Client: The target is a cupin domain-containing protein from Microbacterium: MSALDAGSGLDAGAGSGVDAVAVASAGPDAGSGADAGAGSDAGSGIDAGSGIDARAVDLPHEALPAATVVSGSPTAALLPLATVGDTEVGIWEMTPGTASDTEADEVFVVLSGRAVIEFVSPPLPPLEVGPGSLVRLAEGMQTVWTVTETLRKVYVA

The starting nanobody, numbered sequentially, is: QVQLQESGGGLVQAGGSLRLSCTASGRTSSYFLMGWFRQAPGKDREFVAAIARVVDNTDNAGSVKGRFTISRDNAKNTVYLQMNSLKPEDTAVYYCAAARGGFSAPRSSYSYWGQGTQVTVSS

Consultant: All structures and outcomes here come from computational prediction, and no binding has been measured.

Client: What does G102Y in CDR3 do?

Consultant: It is predicted to bind far worse. The binder's Gly102 hydrogen-bonds through its backbone to the target's Asp101 and Thr102. With tyrosine, no reliable pose emerges, perhaps because such a close approach leaves little room for a ring.

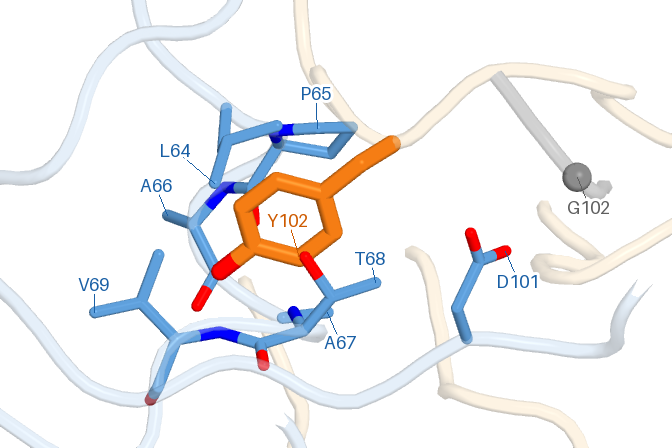
G102Y overlaid on the earlier pose near target Thr68 and Asp101, with the old side chain gray, the new one orange and target residues blue. Only one of the repeated predictions is pictured each time, with dashes for its possible hydrogen bonds; the text goes by what most predictions agree on, which may be fewer bonds.

Client: How about S29L in CDR1 with V54H in CDR2?

Consultant: The pair comes out far behind in the prediction. Ser29 hydrogen-bonds to target Glu139, which leucine's side chain cannot do, and Val54 rests against target Ser100, Val120 and Gln142. The candidate's placement is uncertain, and either mutation could be responsible.

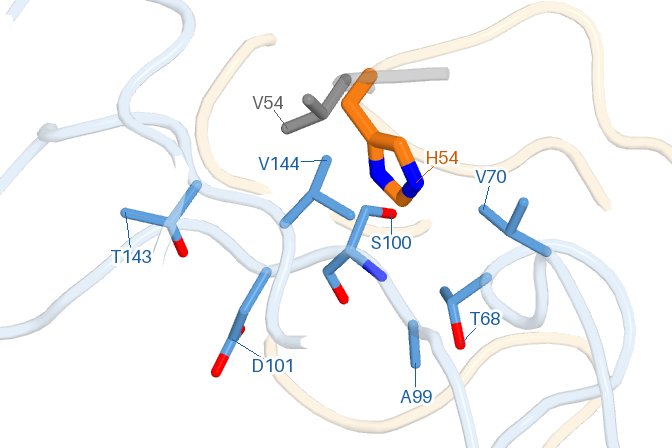
V54H overlaid on the earlier pose near target Val70 and Ser100.

Client: And G101Y in CDR3?

Consultant: It is far inferior by the score. Gly101 only grazes target Asp101 and Thr102. Tyrosine reaches target Ala104 and Glu139, but the binder moves and its Ser29 loses the bond to Glu139, suggesting that the bulk displaces it.

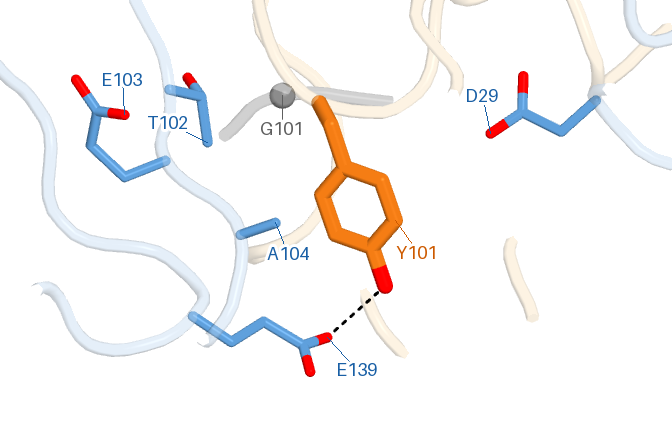
G101Y near target Ala104 and Glu139.

Client: What about F32N in CDR1 with I51L in CDR2?

Consultant: Together they are predicted to improve binding, and both enter the working design. Phe32 lies against target Thr68, Asp101 and Thr102. In an adjusted pose, Asn32 hydrogen-bonds to Asp101 and to Thr102's side chain and backbone, so its amide seems to suit this polar patch. Residue 51 just brushes target Ala67 either way. This candidate alone cannot divide the credit.

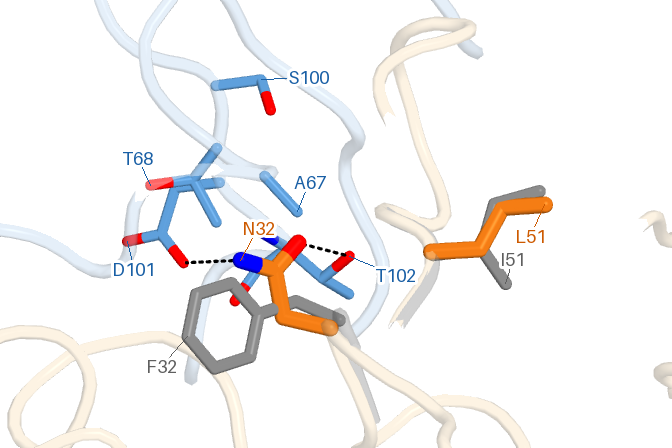
F32N and I51L near target Ala67, Asp101 and Thr102.

Client: Suppose N32F restores the ring, keeping Leu51?

Consultant: Predicted binding is much weaker. Phenylalanine touches target Thr68 and Thr102 but cannot make asparagine's hydrogen bonds, and the binder's Val55 slips off target Val70. This isolates Asn32 as valuable, while Leu51's contribution remains unclear.

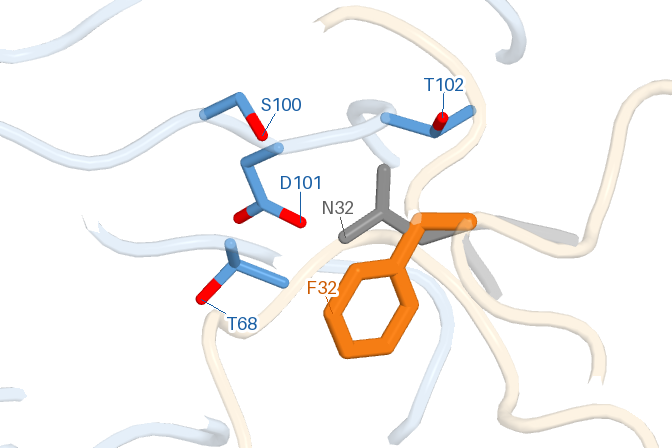
N32F beside target Thr68, Asp101 and Thr102.

Client: What happens with F103S in CDR3?

Consultant: It comes out ahead in the prediction and joins the working design. Phe103 contacts target Leu78, Ala104, Tyr155 and Ala157. As the pose shifts, serine sits against target Trp92 and Tyr155 and hydrogen-bonds to Glu106 and Lys153, also bonding to Glu106 through its backbone. The binder's Ser104 and Arg107 gain contacts too. A small hydroxyl group apparently reaches charged partners that the ring cannot use.

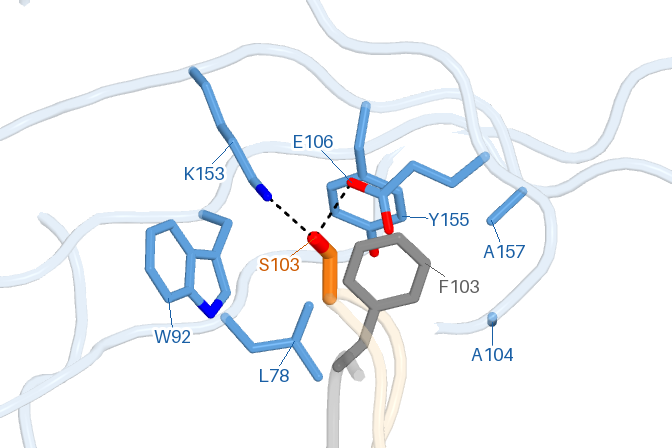
F103S among target Trp92, Glu106, Lys153 and Tyr155.

Client: Does combining G101S and G102E change things?

Consultant: It is predicted to impair binding severely. The binder adopts a different pose, with Ser101 bonding to target Thr102's backbone and Glu102 touching target Ala104. Gly102's backbone bonds disappear, and the new contacts do not seem to compensate.

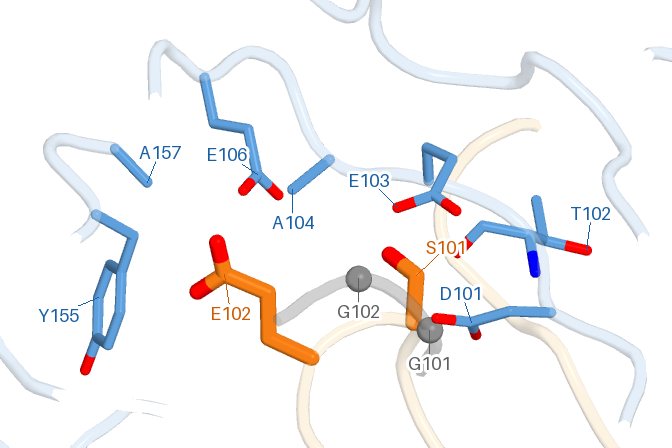
G101S and G102E near target Thr102, Glu103 and Ala104.

Client: And S29L with Y110E in CDR3?

Consultant: That candidate is far inferior by the score and has no dependable pose. Leucine removes the hydroxyl that bonds to target Glu139, while Tyr110 hardly meets target Ser8. Both S29L candidates fare poorly, but neither tests it alone.

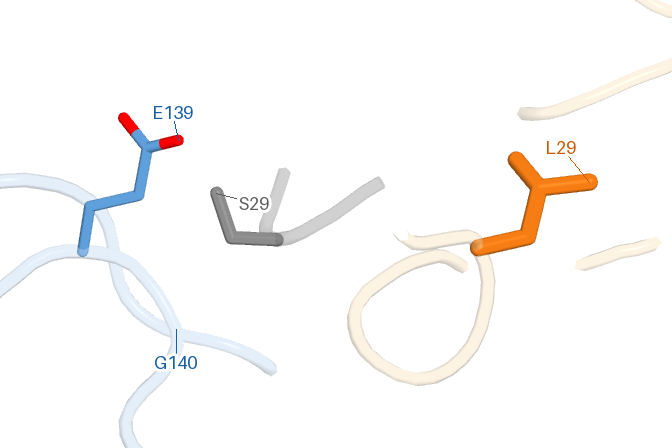
S29L overlaid on the earlier pose beside target Glu139 and Gly140.

Client: How do L33T in CDR1 and P106L in CDR3 fare?

Consultant: They are predicted to bind far more weakly, with no clear placement. Leu33 leans on target Pro65, and Pro106 skims target Leu78. Losing either a nonpolar contact or proline's loop stiffness could explain it.

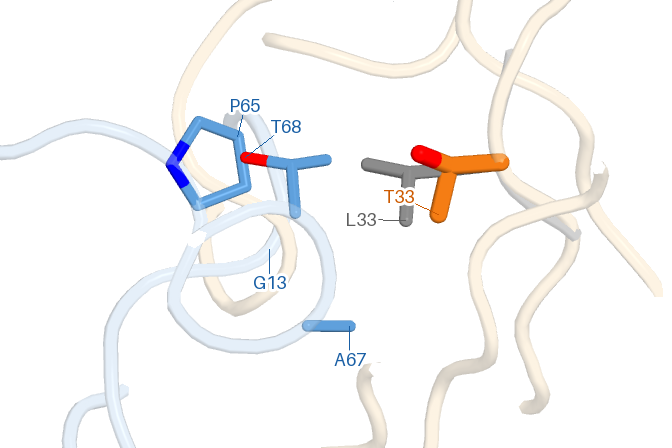
L33T overlaid on the earlier pose near target Pro65.

Client: What about G102E by itself?

Consultant: It comes out behind in the prediction. Glutamate trades the bonds to target Asp101 and Thr102 for one to target Asp5's backbone, bringing two negative charges together. The binder's Ser103 also loses target Trp92 and Glu106. The drop is larger with G101S included, so that serine probably adds a cost.

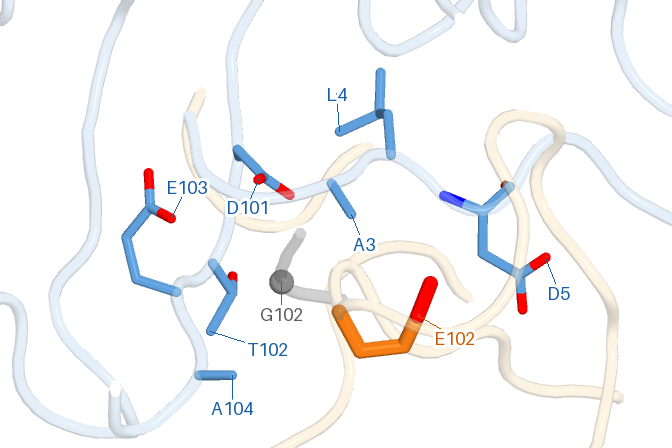
G102E near target Asp5, Asp101 and Thr102.

Client: What of R27Y in CDR1 with G101F?

Consultant: Predicted binding is far worse. Tyrosine gives up Arg27's salt bridge to target Glu139, and Phe101 meets target Pro65 in a shifted pose. The binder's Arg100 takes over the salt bridge, but Ser29 loses Glu139 and Asn32 loses its bond to target Asp101. Neither mutation can be singled out.

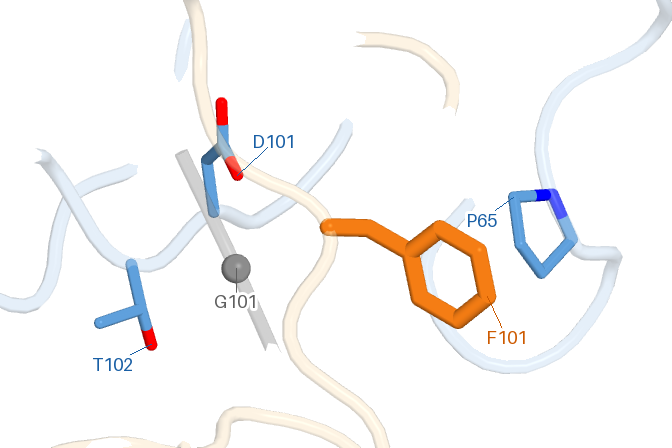
G101F near target Pro65, Asp101 and Thr102.

Client: And D59Y in CDR2?

Consultant: It falls far behind in the prediction. Asp59 sits against Ala66 in a short target helix, whereas tyrosine yields no trustworthy pose. Crowding is plausible, though that contact alone does not explain so large a drop.

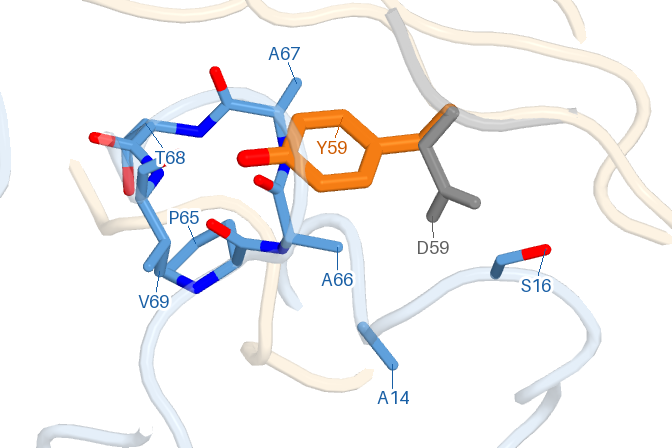
D59Y overlaid on the earlier pose beside target Ala66 and Ala67.

Client: What does R53L in CDR2 do?

Consultant: It is about level by the score, so Arg53 stays. Arginine lightly touches target Thr102 and Gln142, and leucine only the latter. Contacts elsewhere come and go, and the charge here appears dispensable.

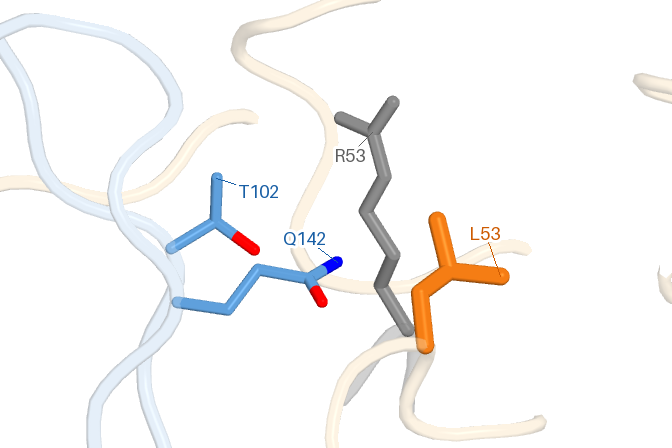
R53L near target Thr102 and Gln142.

Client: How about S108P in CDR3?

Consultant: It is predicted to impair binding greatly. Ser108 grazes target Glu62, while proline meets target Pro65. The binder's Val54 leaves target Ser100, and Ser103 loses its backbone bond to target Glu106. Proline may reshape the loop.

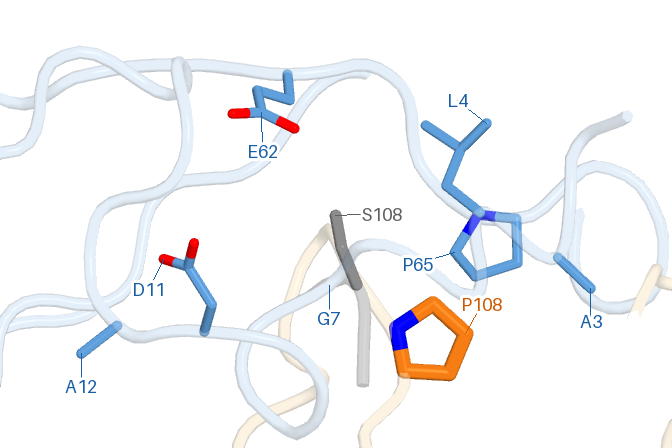
S108P near target Glu62 and Pro65.

Client: And G101I with S104A, both in CDR3?

Consultant: The prediction puts them far behind. Ile101 presses on target Thr102 and Ala104, and residue 104 moves from target Tyr155 to Asp101. The binder's Asn32 loses its bonds to Thr102. Bulk at 101 may again displace the binder, though S104A could contribute.

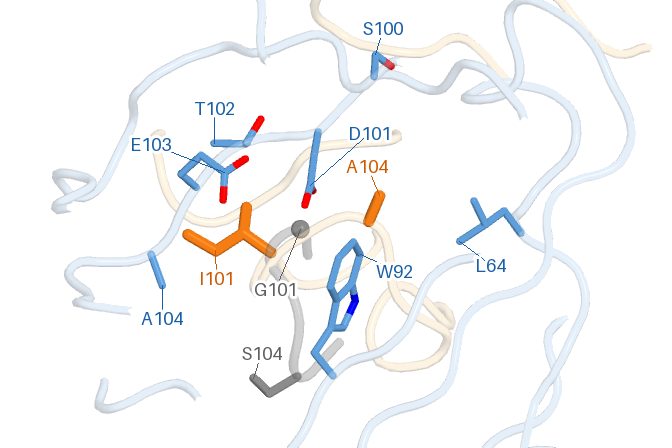
G101I and S104A near target Asp101, Thr102 and Ala104.

Client: What about S104D with S108A?

Consultant: This pair is predicted to bind much worse. Asp104 loses serine's contact with target Tyr155 and finds no lasting partner, while residue 108 moves from target Glu62 to Pro65. The binder's Ser103 loses its backbone bond to target Glu106. Nearby target acids may repel aspartate, but the mutations' effects cannot be separated.

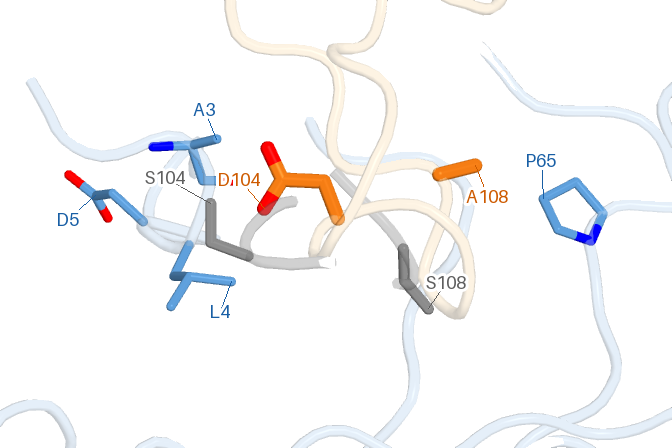
S104D and S108A near target Asp5 and Pro65.

Client: How does G102R fare?

Consultant: It is far inferior by the score. Arginine forms salt bridges with target Glu103 and Glu106, but approaches the positive Lys153 and forfeits glycine's backbone bonds. Since aromatic, acidic and basic replacements all lose ground, glycine's small size or flexibility probably matters most.

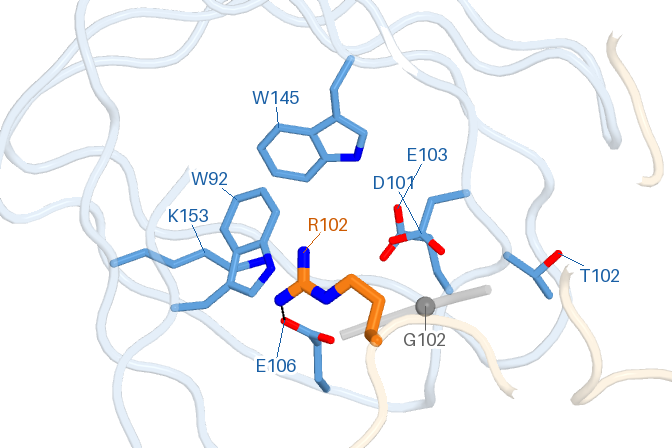
G102R near target Glu103, Glu106 and Lys153.

Client: And N57F in CDR2?

Consultant: It is predicted to bind far more weakly, without a settled pose. Asn57 touches target Ala67 and hydrogen-bonds to target Val69's backbone. Phenylalanine is bulkier and lacks the amide that likely secures this spot.

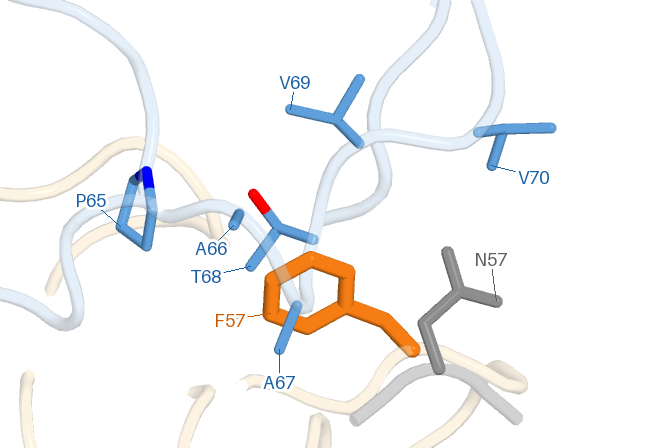
N57F overlaid on the earlier pose beside target Ala67 and Val69.

Client: Which design is best overall?

Consultant: The one carrying F32N, I51L and F103S, which is predicted to bind far better than the start and has a confidently modelled interface: QVQLQESGGGLVQAGGSLRLSCTASGRTSSYNLMGWFRQAPGKDREFVAALARVVDNTDNAGSVKGRFTISRDNAKNTVYLQMNSLKPEDTAVYYCAAARGGSSAPRSSYSYWGQGTQVTVSS

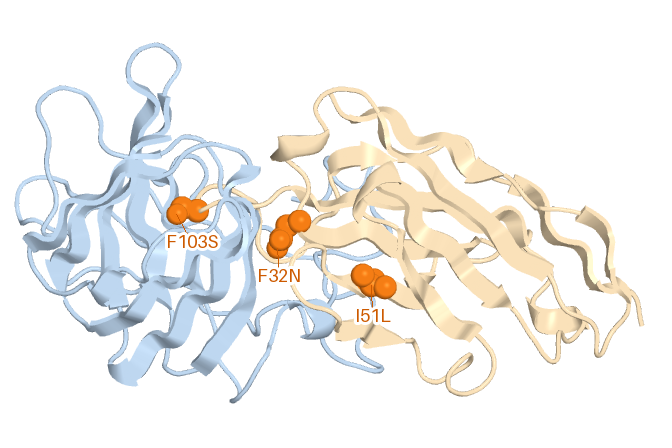
The final complex, with the target pale blue, the binder pale orange and the changed side chains as orange spheres.

Client: So what does this target want from a binder?

Consultant: The predictions favor small polar side chains with well-placed hydrogen bonds. The binder's Asn32 pairs with target Asp101 and Thr102, and Gly102 meets the same residues through its backbone. Ser103 engages target Glu106 and Lys153, while Asn57 bonds to target Val69's backbone.

Other contacts look worth keeping, though they are not tested singly. The binder's positive Arg27 and hydroxyl-bearing Ser29 hold target Glu139, and its nonpolar Leu33, Val54 and Val55 cover target Pro65, Val120 and Val70, respectively. Binder position 53 tolerates leucine.

The predictions disfavor aromatic rings at binder positions 32, 57, 59 and 103, replacing either glycine at 101 or 102, and proline at 108. New contacts, even salt bridges, tend not to pay when they disturb the existing hydrogen bonds.